# A minibinder against a helical face of an MTTase N-terminal domain

A tyrosine near the end of a helix, flanked by leucines, marked the site. The target was the MTTase N-terminal domain of the probable threonylcarbamoyladenosine tRNA methylthiotransferase from Pyrococcus horikoshii. Every structure and binding effect described here was computed, not measured.

Target sequence: VKVYIENYGCARNRADGEIMAALLYLSGHEIVESPEESEIVVVNSCAVKDPTERKIARRIRELLDNGKKVIVTGCLPHVNPDVIDERVSAILGVKSIDRIVQAVEYAMR

Starting minibinder, 82 residues: SNKRLAQRFLNIMKLATRKEQRAFIAGALRFRKHGDEPTFRRVGRQLSARFKRDGDGAVAAEVLSLFDDMVEFIRADRRRNQ

The two are predicted to dock like this:
């Protein structure tokens, strides 16, 4: 399936995004360079202050409203899970990025 | 899907330092994007040597095998996208 990874935050969080991209690629999925090309968007976010949390929460809603399936990863689920739209297909914390392949396969059902 | 290769990659990443993880991924991306297979293979040899120095001979052998299989995977991918 076509997956876009949208990274927010620090270099560590971007590195985790790259690991997830590699896992998906090696599992036979396609990593695309724009959300428009994708079926699934992985929103990978670091722990951030309120204004950035609101921007990410709004972005998640926009993606869902445009018919994309969304998986939320990174620090946001640990910091403020209440801002994450309940329509997202899966939520993975920083210790669970190894489950991204299962999450993508679940989201496609 | 080719979940076996991805699981082997993940198993090695869990044992690698953050610096080694970044080198592995950067090398793979350079190979995929620019055809720089020699750099990717050098990363594999360096990682394997580190595990061997640490006394993890079985892991060191798996690293070399994993890199060989990833090279074939990336080569095939590059042929399809040229």
């Amino acid at each position: 399936v076509k997956v876009y990874i949208e990274n927010y935050g620090c270099a560590r969080n971007r590195a985790d995004g790259e690991i997830m991209a590699a896992l998906l690629y090696l599992s036979g999925h396609e990593i695309v360079e724009s959300p428009e090309e994708s079926e699934i968007v992985v929103v990978n976010s670091c722990a951030v202050k309120d204004p950035t949390e609101r921007k990410i929460a709004r972005r998640i809603r926009e993606l869902l409203d445009n018919g994309k399936k969304v998986i939320v990863t990174g620090c946001l689920p640990h910091v403020n899970p209440d801002v994450i739209d309940e329509r997202v297909s899966a939520i993975l914390g920083v210790k669970s990025i190894d489950r991204i392949v299962q999450a993508v396969e679940y989201a496609m059902r | 899907s080719n979940k076996r290769l991805a699981q082997r990659f993940l198993n090695i990443m869990k044992l690698a330092t953050r610096k080694e993880q970044r080198a592995f991924i950067a090398g793979a991306l350079r190979f995929r994007k620019h055809g720089d297979e020699p750099t990717f293979r050098r990363v594999g040899r360096q990682l394997s040597a580190r595990f061997k120095r640490d006394g993890d001979g079985a892991v060191a052998a798996e690293v070399l095998s994993l890199f060989d299989d990833m090279v074939e995977f990336i080569r095939a991918d590059r042929r399809r996208n040229q």

In the starting model, binder helix 1 lay against target Ala22, Leu23, Leu26 and Asp98. Helix 2 reached target Glu18, Ile19 and Tyr25, and helix 4 met target Tyr25 and Leu26. Each variant was built on, and compared with, the best design so far, called the working design. All substitutions were in the binder.

## The helix face from target Arg12 to Leu26

Scored the I25V/R32M/I74L variant; predicted verdict: detrimental. Binder Ile25 had rested on target Glu18 and Ile19, while binder Arg32 lay against target Tyr25 and Ile74 grazed it. The variant had no reliable pose, so the loss could not be traced to a contact.

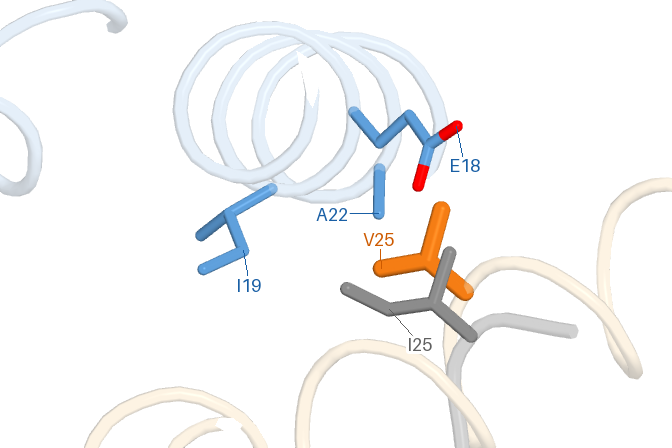
I25V beside target Glu18, Ile19 and Ala22, with the old side chain gray, the new one orange and target residues blue. Here and below, any dashes link polar atoms that lie close in one sampled model; the discussion ignores those that don't recur across predictions.

Entry for I25K/M70Y. Predicted verdict: a roughly equivalent binder. The pose changed, and binder Lys25 met target Tyr25 instead of Glu18 and Ile19. Binder Tyr70 kept the methionine's contact with target Leu26 and added a hydrogen bond to its backbone. The rearrangement was not kept.

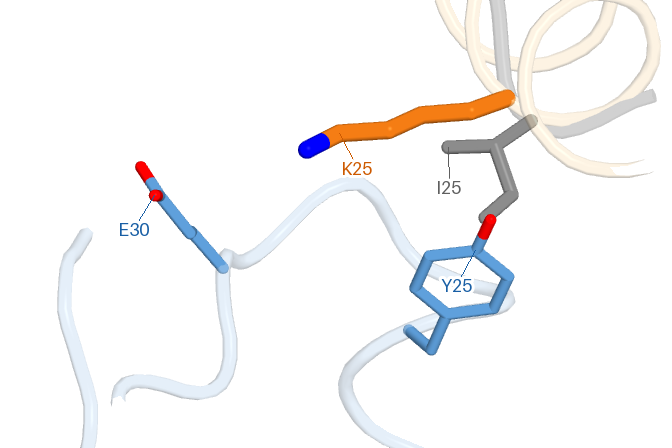
I25K with target Tyr25 and Glu30, the old binder laid onto the new pose.

The K14N/D77L variant was predicted to bind less strongly. Binder Lys14 had only brushed target Asp98, but binder Asp77 had hydrogen-bonded to target Tyr25. A leucine side chain cannot make that bond, a plausible cause, although the new pose was too uncertain to tell.

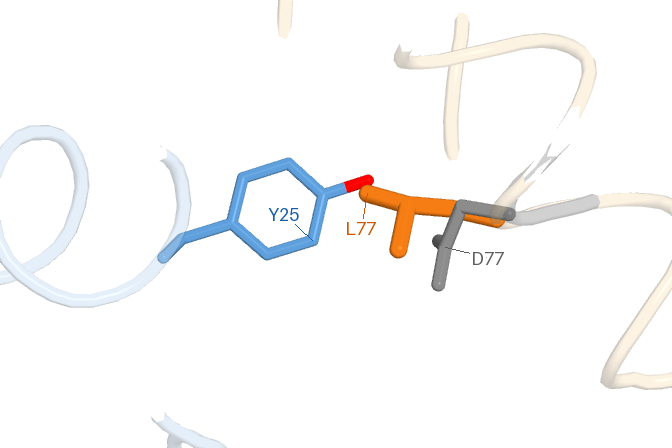
D77L with target Tyr25, the variant laid onto the earlier pose.

In silico, L10H/R18Y lowered the expected affinity. Binder Leu10 had touched target Leu23 and Asp98, and binder Arg18 had formed a salt bridge with target Asp16 despite the nearby positive charge of target Arg12. No dependable pose emerged; losing either the hydrophobic contact or the charge pair may have mattered.

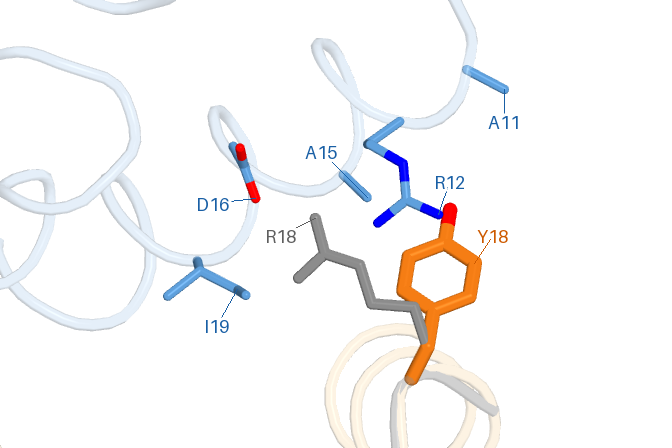
R18Y near target Arg12, Ala15, Asp16 and Ile19, the variant laid onto the earlier pose.

Scored R32K/V71T; predicted verdict: strongly beneficial. Binder Lys32 lay against target Tyr25 as the arginine had, and position 71 made no lasting target contact before or after. Lysine's methylene chain suits an aromatic ring, but the contacts did not explain so large a gain. Both substitutions entered the working design.

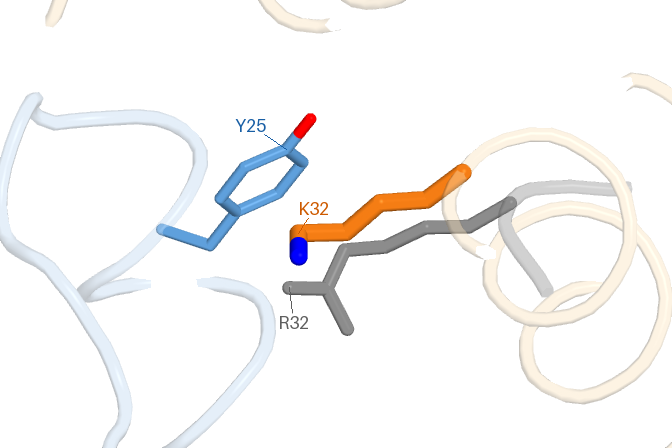
R32K beside target Tyr25.

## The patch at target Ala22, Leu23 and Leu26

Entry for A6T/L10K. Predicted verdict: a severely impaired binder. Binder Ala6 and Leu10 had both rested on target Leu23. The variant could not be placed reliably, perhaps because a hydroxyl and a charge made poor neighbours for that leucine, even with acidic target Asp98 close by.

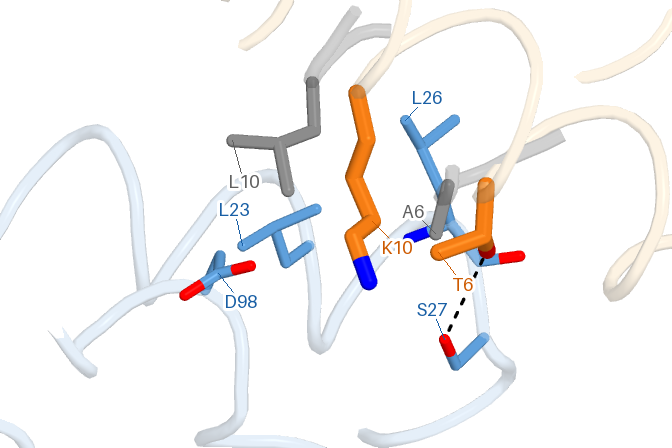
L10K and A6T with target Leu23, Leu26, Ser27 and Asp98.

The K3A/R22K/A28M variant was predicted to bind more strongly. Binder Met28 reached target Ala22 and Leu26, where alanine had made no stable contact. Binder position 3 gave up a salt bridge with target Glu105, and binder position 22 stayed out of steady contact. The added hydrophobic packing was a plausible contributor, though it was not isolated. All three substitutions were carried forward.

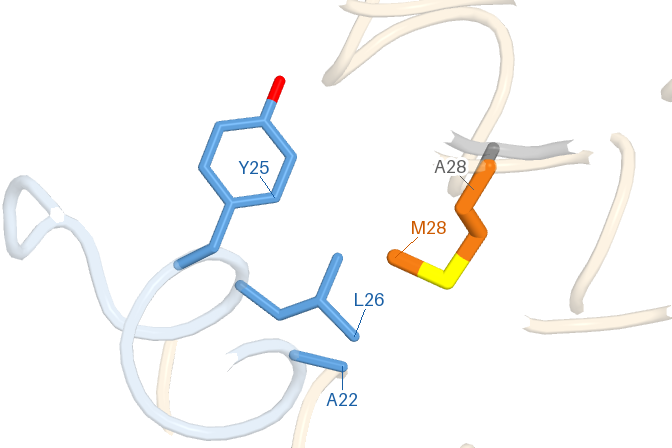
A28M with target Ala22, Tyr25 and Leu26.

In silico, A6I/R18Y/M28E sharply lowered the expected affinity. Binder Ala6 had sat against target Leu23, binder Arg18 near target Arg12, and binder Met28 on target Ala22 and Leu26. With no trustworthy pose, crowding by isoleucine and a glutamate charge on the hydrophobic patch remained only possible causes.

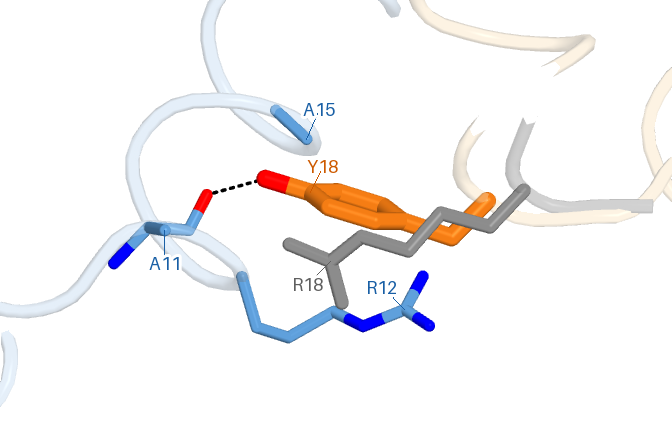
R18Y with target Ala11, Arg12 and Ala15.

## Binder helix 4 and target Tyr25

Scored L10A/F73H/D77E; predicted verdict: strongly detrimental. Binder Ala10 scarcely reached target Leu23 and Asp98, and binder His73 kept target Tyr25 but lost Leu26. Binder Glu77 preserved the hydrogen bond to the tyrosine, which suggested that this bond could not make up for thinner hydrophobic packing.

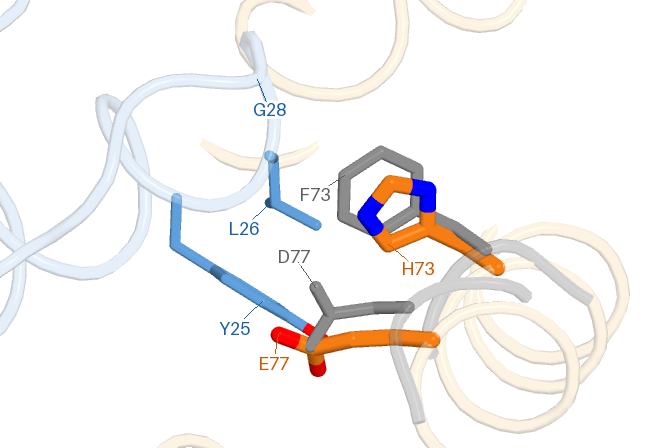
F73H and D77E with target Tyr25, Leu26 and Gly28.

Entry for F73L/D77V. Predicted verdict: a greatly impaired binder. Binder Phe73 had covered target Tyr25 and Leu26, with binder Asp77 bonded to the tyrosine. The variant found no convincing pose, possibly because the tyrosine lost an aromatic neighbour and a polar partner at once.

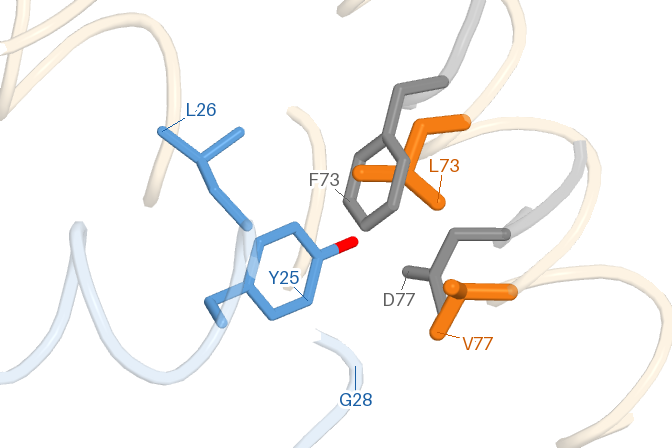
F73L and D77V with target Tyr25, Leu26 and Gly28.

The R18W/F73Y variant was predicted to bind about as strongly as the working design. Binder Trp18 settled on target Ala15, removing the like charge near target Arg12. Binder Tyr73 kept the ring's packing and added hydrogen bonds to the backbone of target Tyr25 and Gly28. Binder Leu10, however, slipped off target Leu23, perhaps offsetting those additions. Neither substitution was kept.

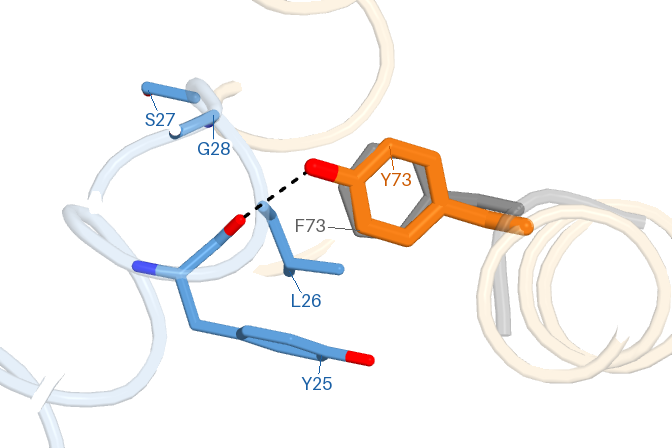
F73Y with target Tyr25, Leu26, Ser27 and Gly28.

## Around target Leu26 and Ser27

In silico, F9P/R18Y greatly reduced the expected affinity. Binder Phe9 had spanned target Ala22, Leu23 and Leu26, while binder Arg18 lay near target Arg12. Proline removed the aromatic ring and probably distorted helix 1, but the pose was unresolved and R18Y could have shared the blame.

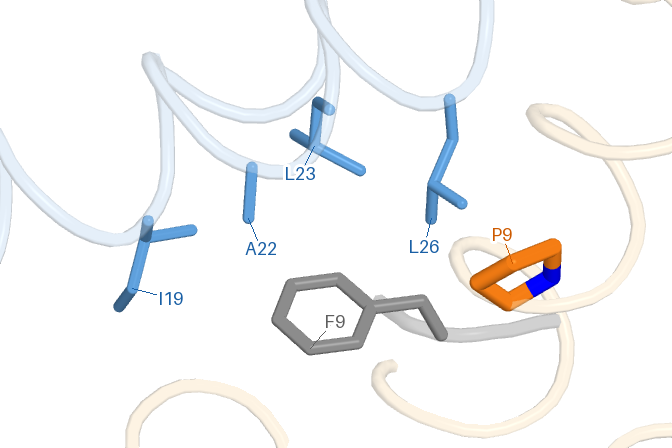
F9P with target Ile19, Ala22, Leu23 and Leu26.

Scored L15A/M70V; predicted verdict: beneficial. Binder Val70 held the methionine's contact with target Leu26 using a shorter, less flexible side chain, and binder position 15 had no persistent contact in either form. Elsewhere, binder Lys33 gained a salt bridge with target Glu33, while binder Met28 left target Ala22. A small reseating may have helped. Both substitutions joined the working design.

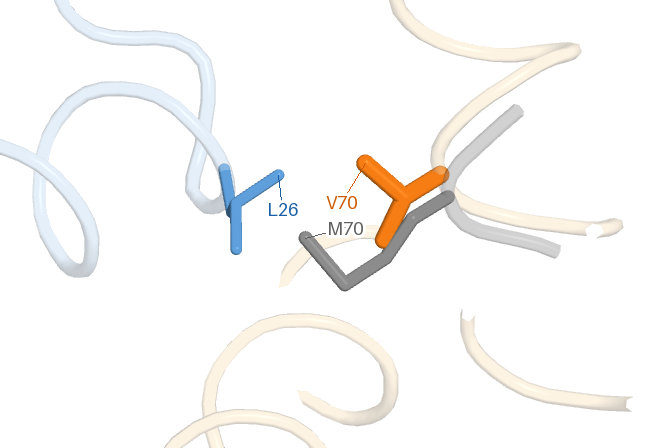
M70V beside target Leu26.

Entry for L5R/K14Q/Q21K. Predicted verdict: an impaired binder. Binder Arg5 still lay against target Leu26 and added a hydrogen bond to its backbone. Binder Gln14 lost the salt bridge that lysine had by then formed with target Asp98, and binder position 21 lost a faint touch on target Ile19. The missing charge pair may have outweighed the new bond.

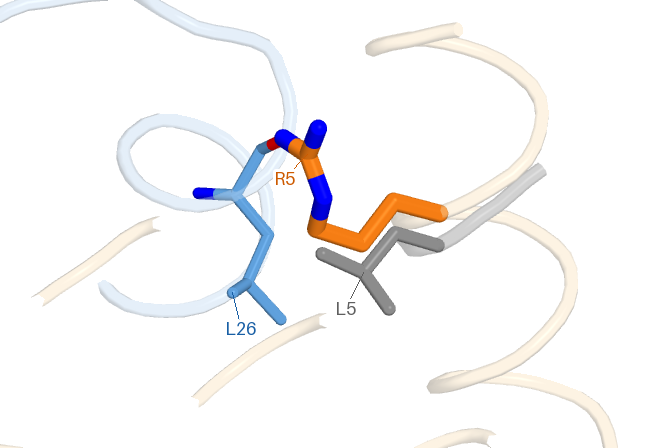
L5R beside target Leu26.

The N2V/D77F variant was predicted to bind far less strongly. Binder Val2 touched target Ser27 as asparagine had. Binder Phe77 stayed against target Tyr25 but could not hydrogen-bond to it. Binder Met28 also traded that tyrosine for target Ala22, and the salt bridge to target Glu33 disappeared. Packing alone seemed a poor replacement for the aspartate's polar contact.

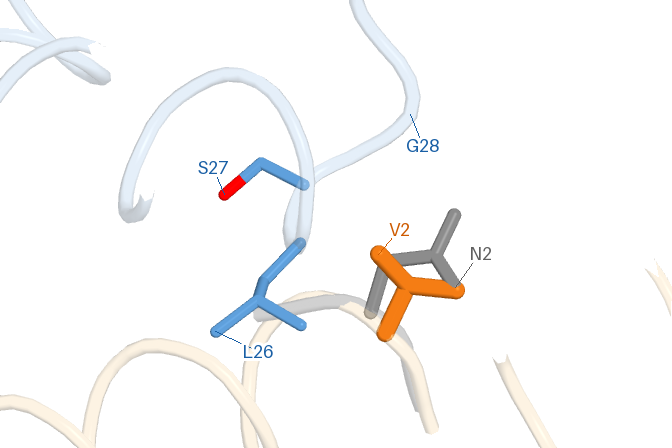
N2V with target Leu26, Ser27 and Gly28.

In silico, A6F/K32F cut the expected affinity steeply. Binder Ala6 had lightly touched target Leu23, Leu26 and Ser27, and binder Lys32 had leaned on target Tyr25. No credible pose formed. A phenyl ring may not have fitted the alanine's space, though the two substitutions were not separated.

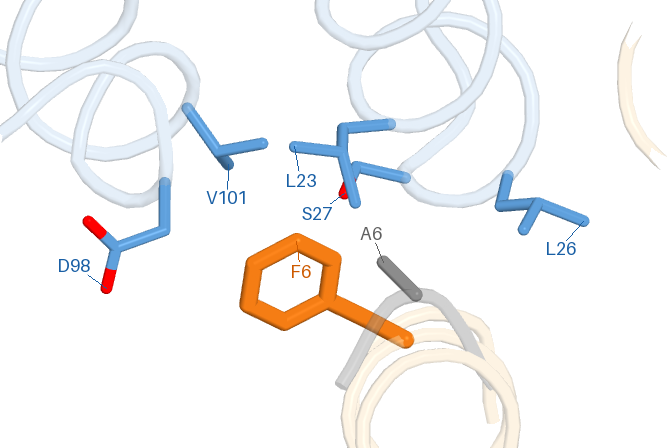
A6F with target Leu23, Leu26, Ser27, Asp98 and Val101.

## Across the site, from target Asp98 to Ile19

Scored L10R/F73S; predicted verdict: strongly detrimental. The substitutions took binder Leu10 from target Leu23 and Asp98, and binder Phe73 from target Tyr25 and Leu26. The variant's placement was uncertain, consistent with two helices losing hydrophobic anchors together.

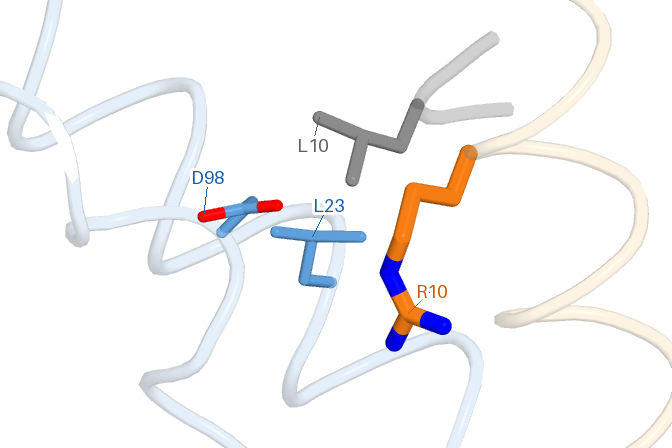
L10R with target Leu23 and Asp98.

Entry for K32S/F73M. Predicted verdict: an impaired binder. Binder Ser32 stayed against target Tyr25 and gained a hydrogen bond to it, but binder Asp77 let go of the tyrosine. Binder Met73 kept only the tyrosine contact, and binder Leu5 also left target Leu26. New packing by binder Ile25 and Met28 on target Ala22, and by binder Leu29 on the tyrosine, apparently did not compensate.

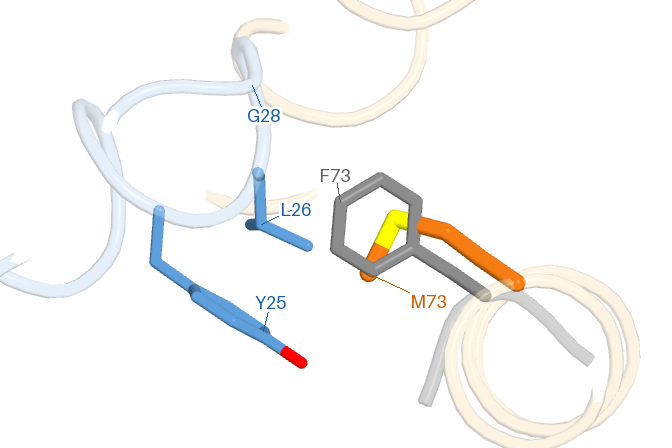
F73M with target Tyr25, Leu26 and Gly28.

The N2Q/I25Q variant was predicted to bind much less strongly. Binder Gln2 remained on target Ser27, but binder Gln25 only skimmed target Ala15, Glu18 and Ile19, whereas isoleucine had packed against the latter two. Target Leu23 gained binder Ala6 and lost binder Leu10. The polar amide probably suited target Ile19 less well than a branched hydrocarbon did.

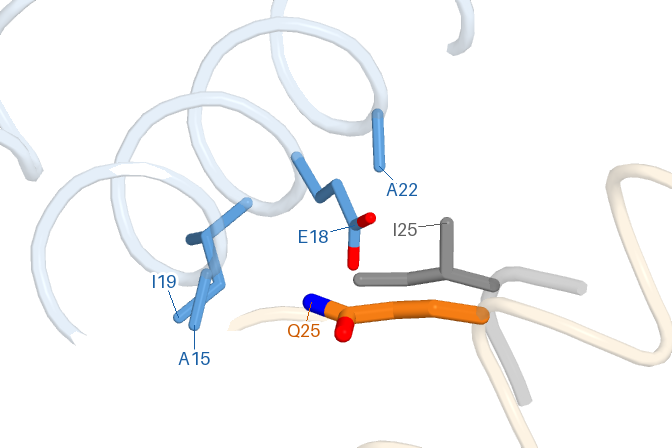
I25Q with target Ala15, Glu18, Ile19 and Ala22.

## The assembled interface

The best design overall carried K3A, L15A, R22K, A28M, R32K, M70V and V71T. It was predicted to bind far better than the starting design, and its interface was modelled with confidence.

Final sequence: SNARLAQRFLNIMKAATRKEQKAFIAGMLRFKKHGDEPTFRRVGRQLSARFKRDGDGAVAAEVLSLFDDVTEFIRADRRRNQ

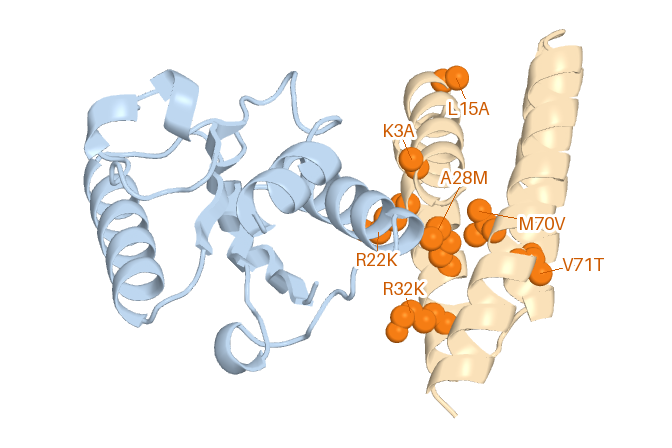
The whole final complex, with the target pale blue, the binder pale orange and side chains that differ from the start as orange spheres.

## What this surface wants from a binder

The predictions favored hydrophobic cover over target Ala22, Leu23 and Leu26, supplied by an aromatic ring at binder position 9, leucines at 5 and 10, methionine at 28 and a compact valine at 70. They also favored isoleucine at binder position 25, against target Glu18 and Ile19, and a small alanine at binder position 6.

Around target Tyr25, they favored a mixed setting: binder Lys32, Met28 and Ile74 alongside it, a hydrogen-bonding aspartate at 77, and an aromatic ring at 73 that also reached target Leu26. Phenylalanine filled that last role, and tyrosine appeared tolerated. Binder Lys14 and Lys33 added salt bridges to target Asp98 and Glu33, respectively.

The predictions disfavored variants with larger side chains at binder position 6, proline at 9, short or polar residues at 10, an acid at 28, smaller or non-aromatic residues at 73, or hydrophobic residues at 77. Because substitutions always came in groups, each preference remained an inference. Overall, the models favored keeping the hydrophobic packing and the aspartate's bond to the tyrosine over adding new hydrogen bonds at their expense.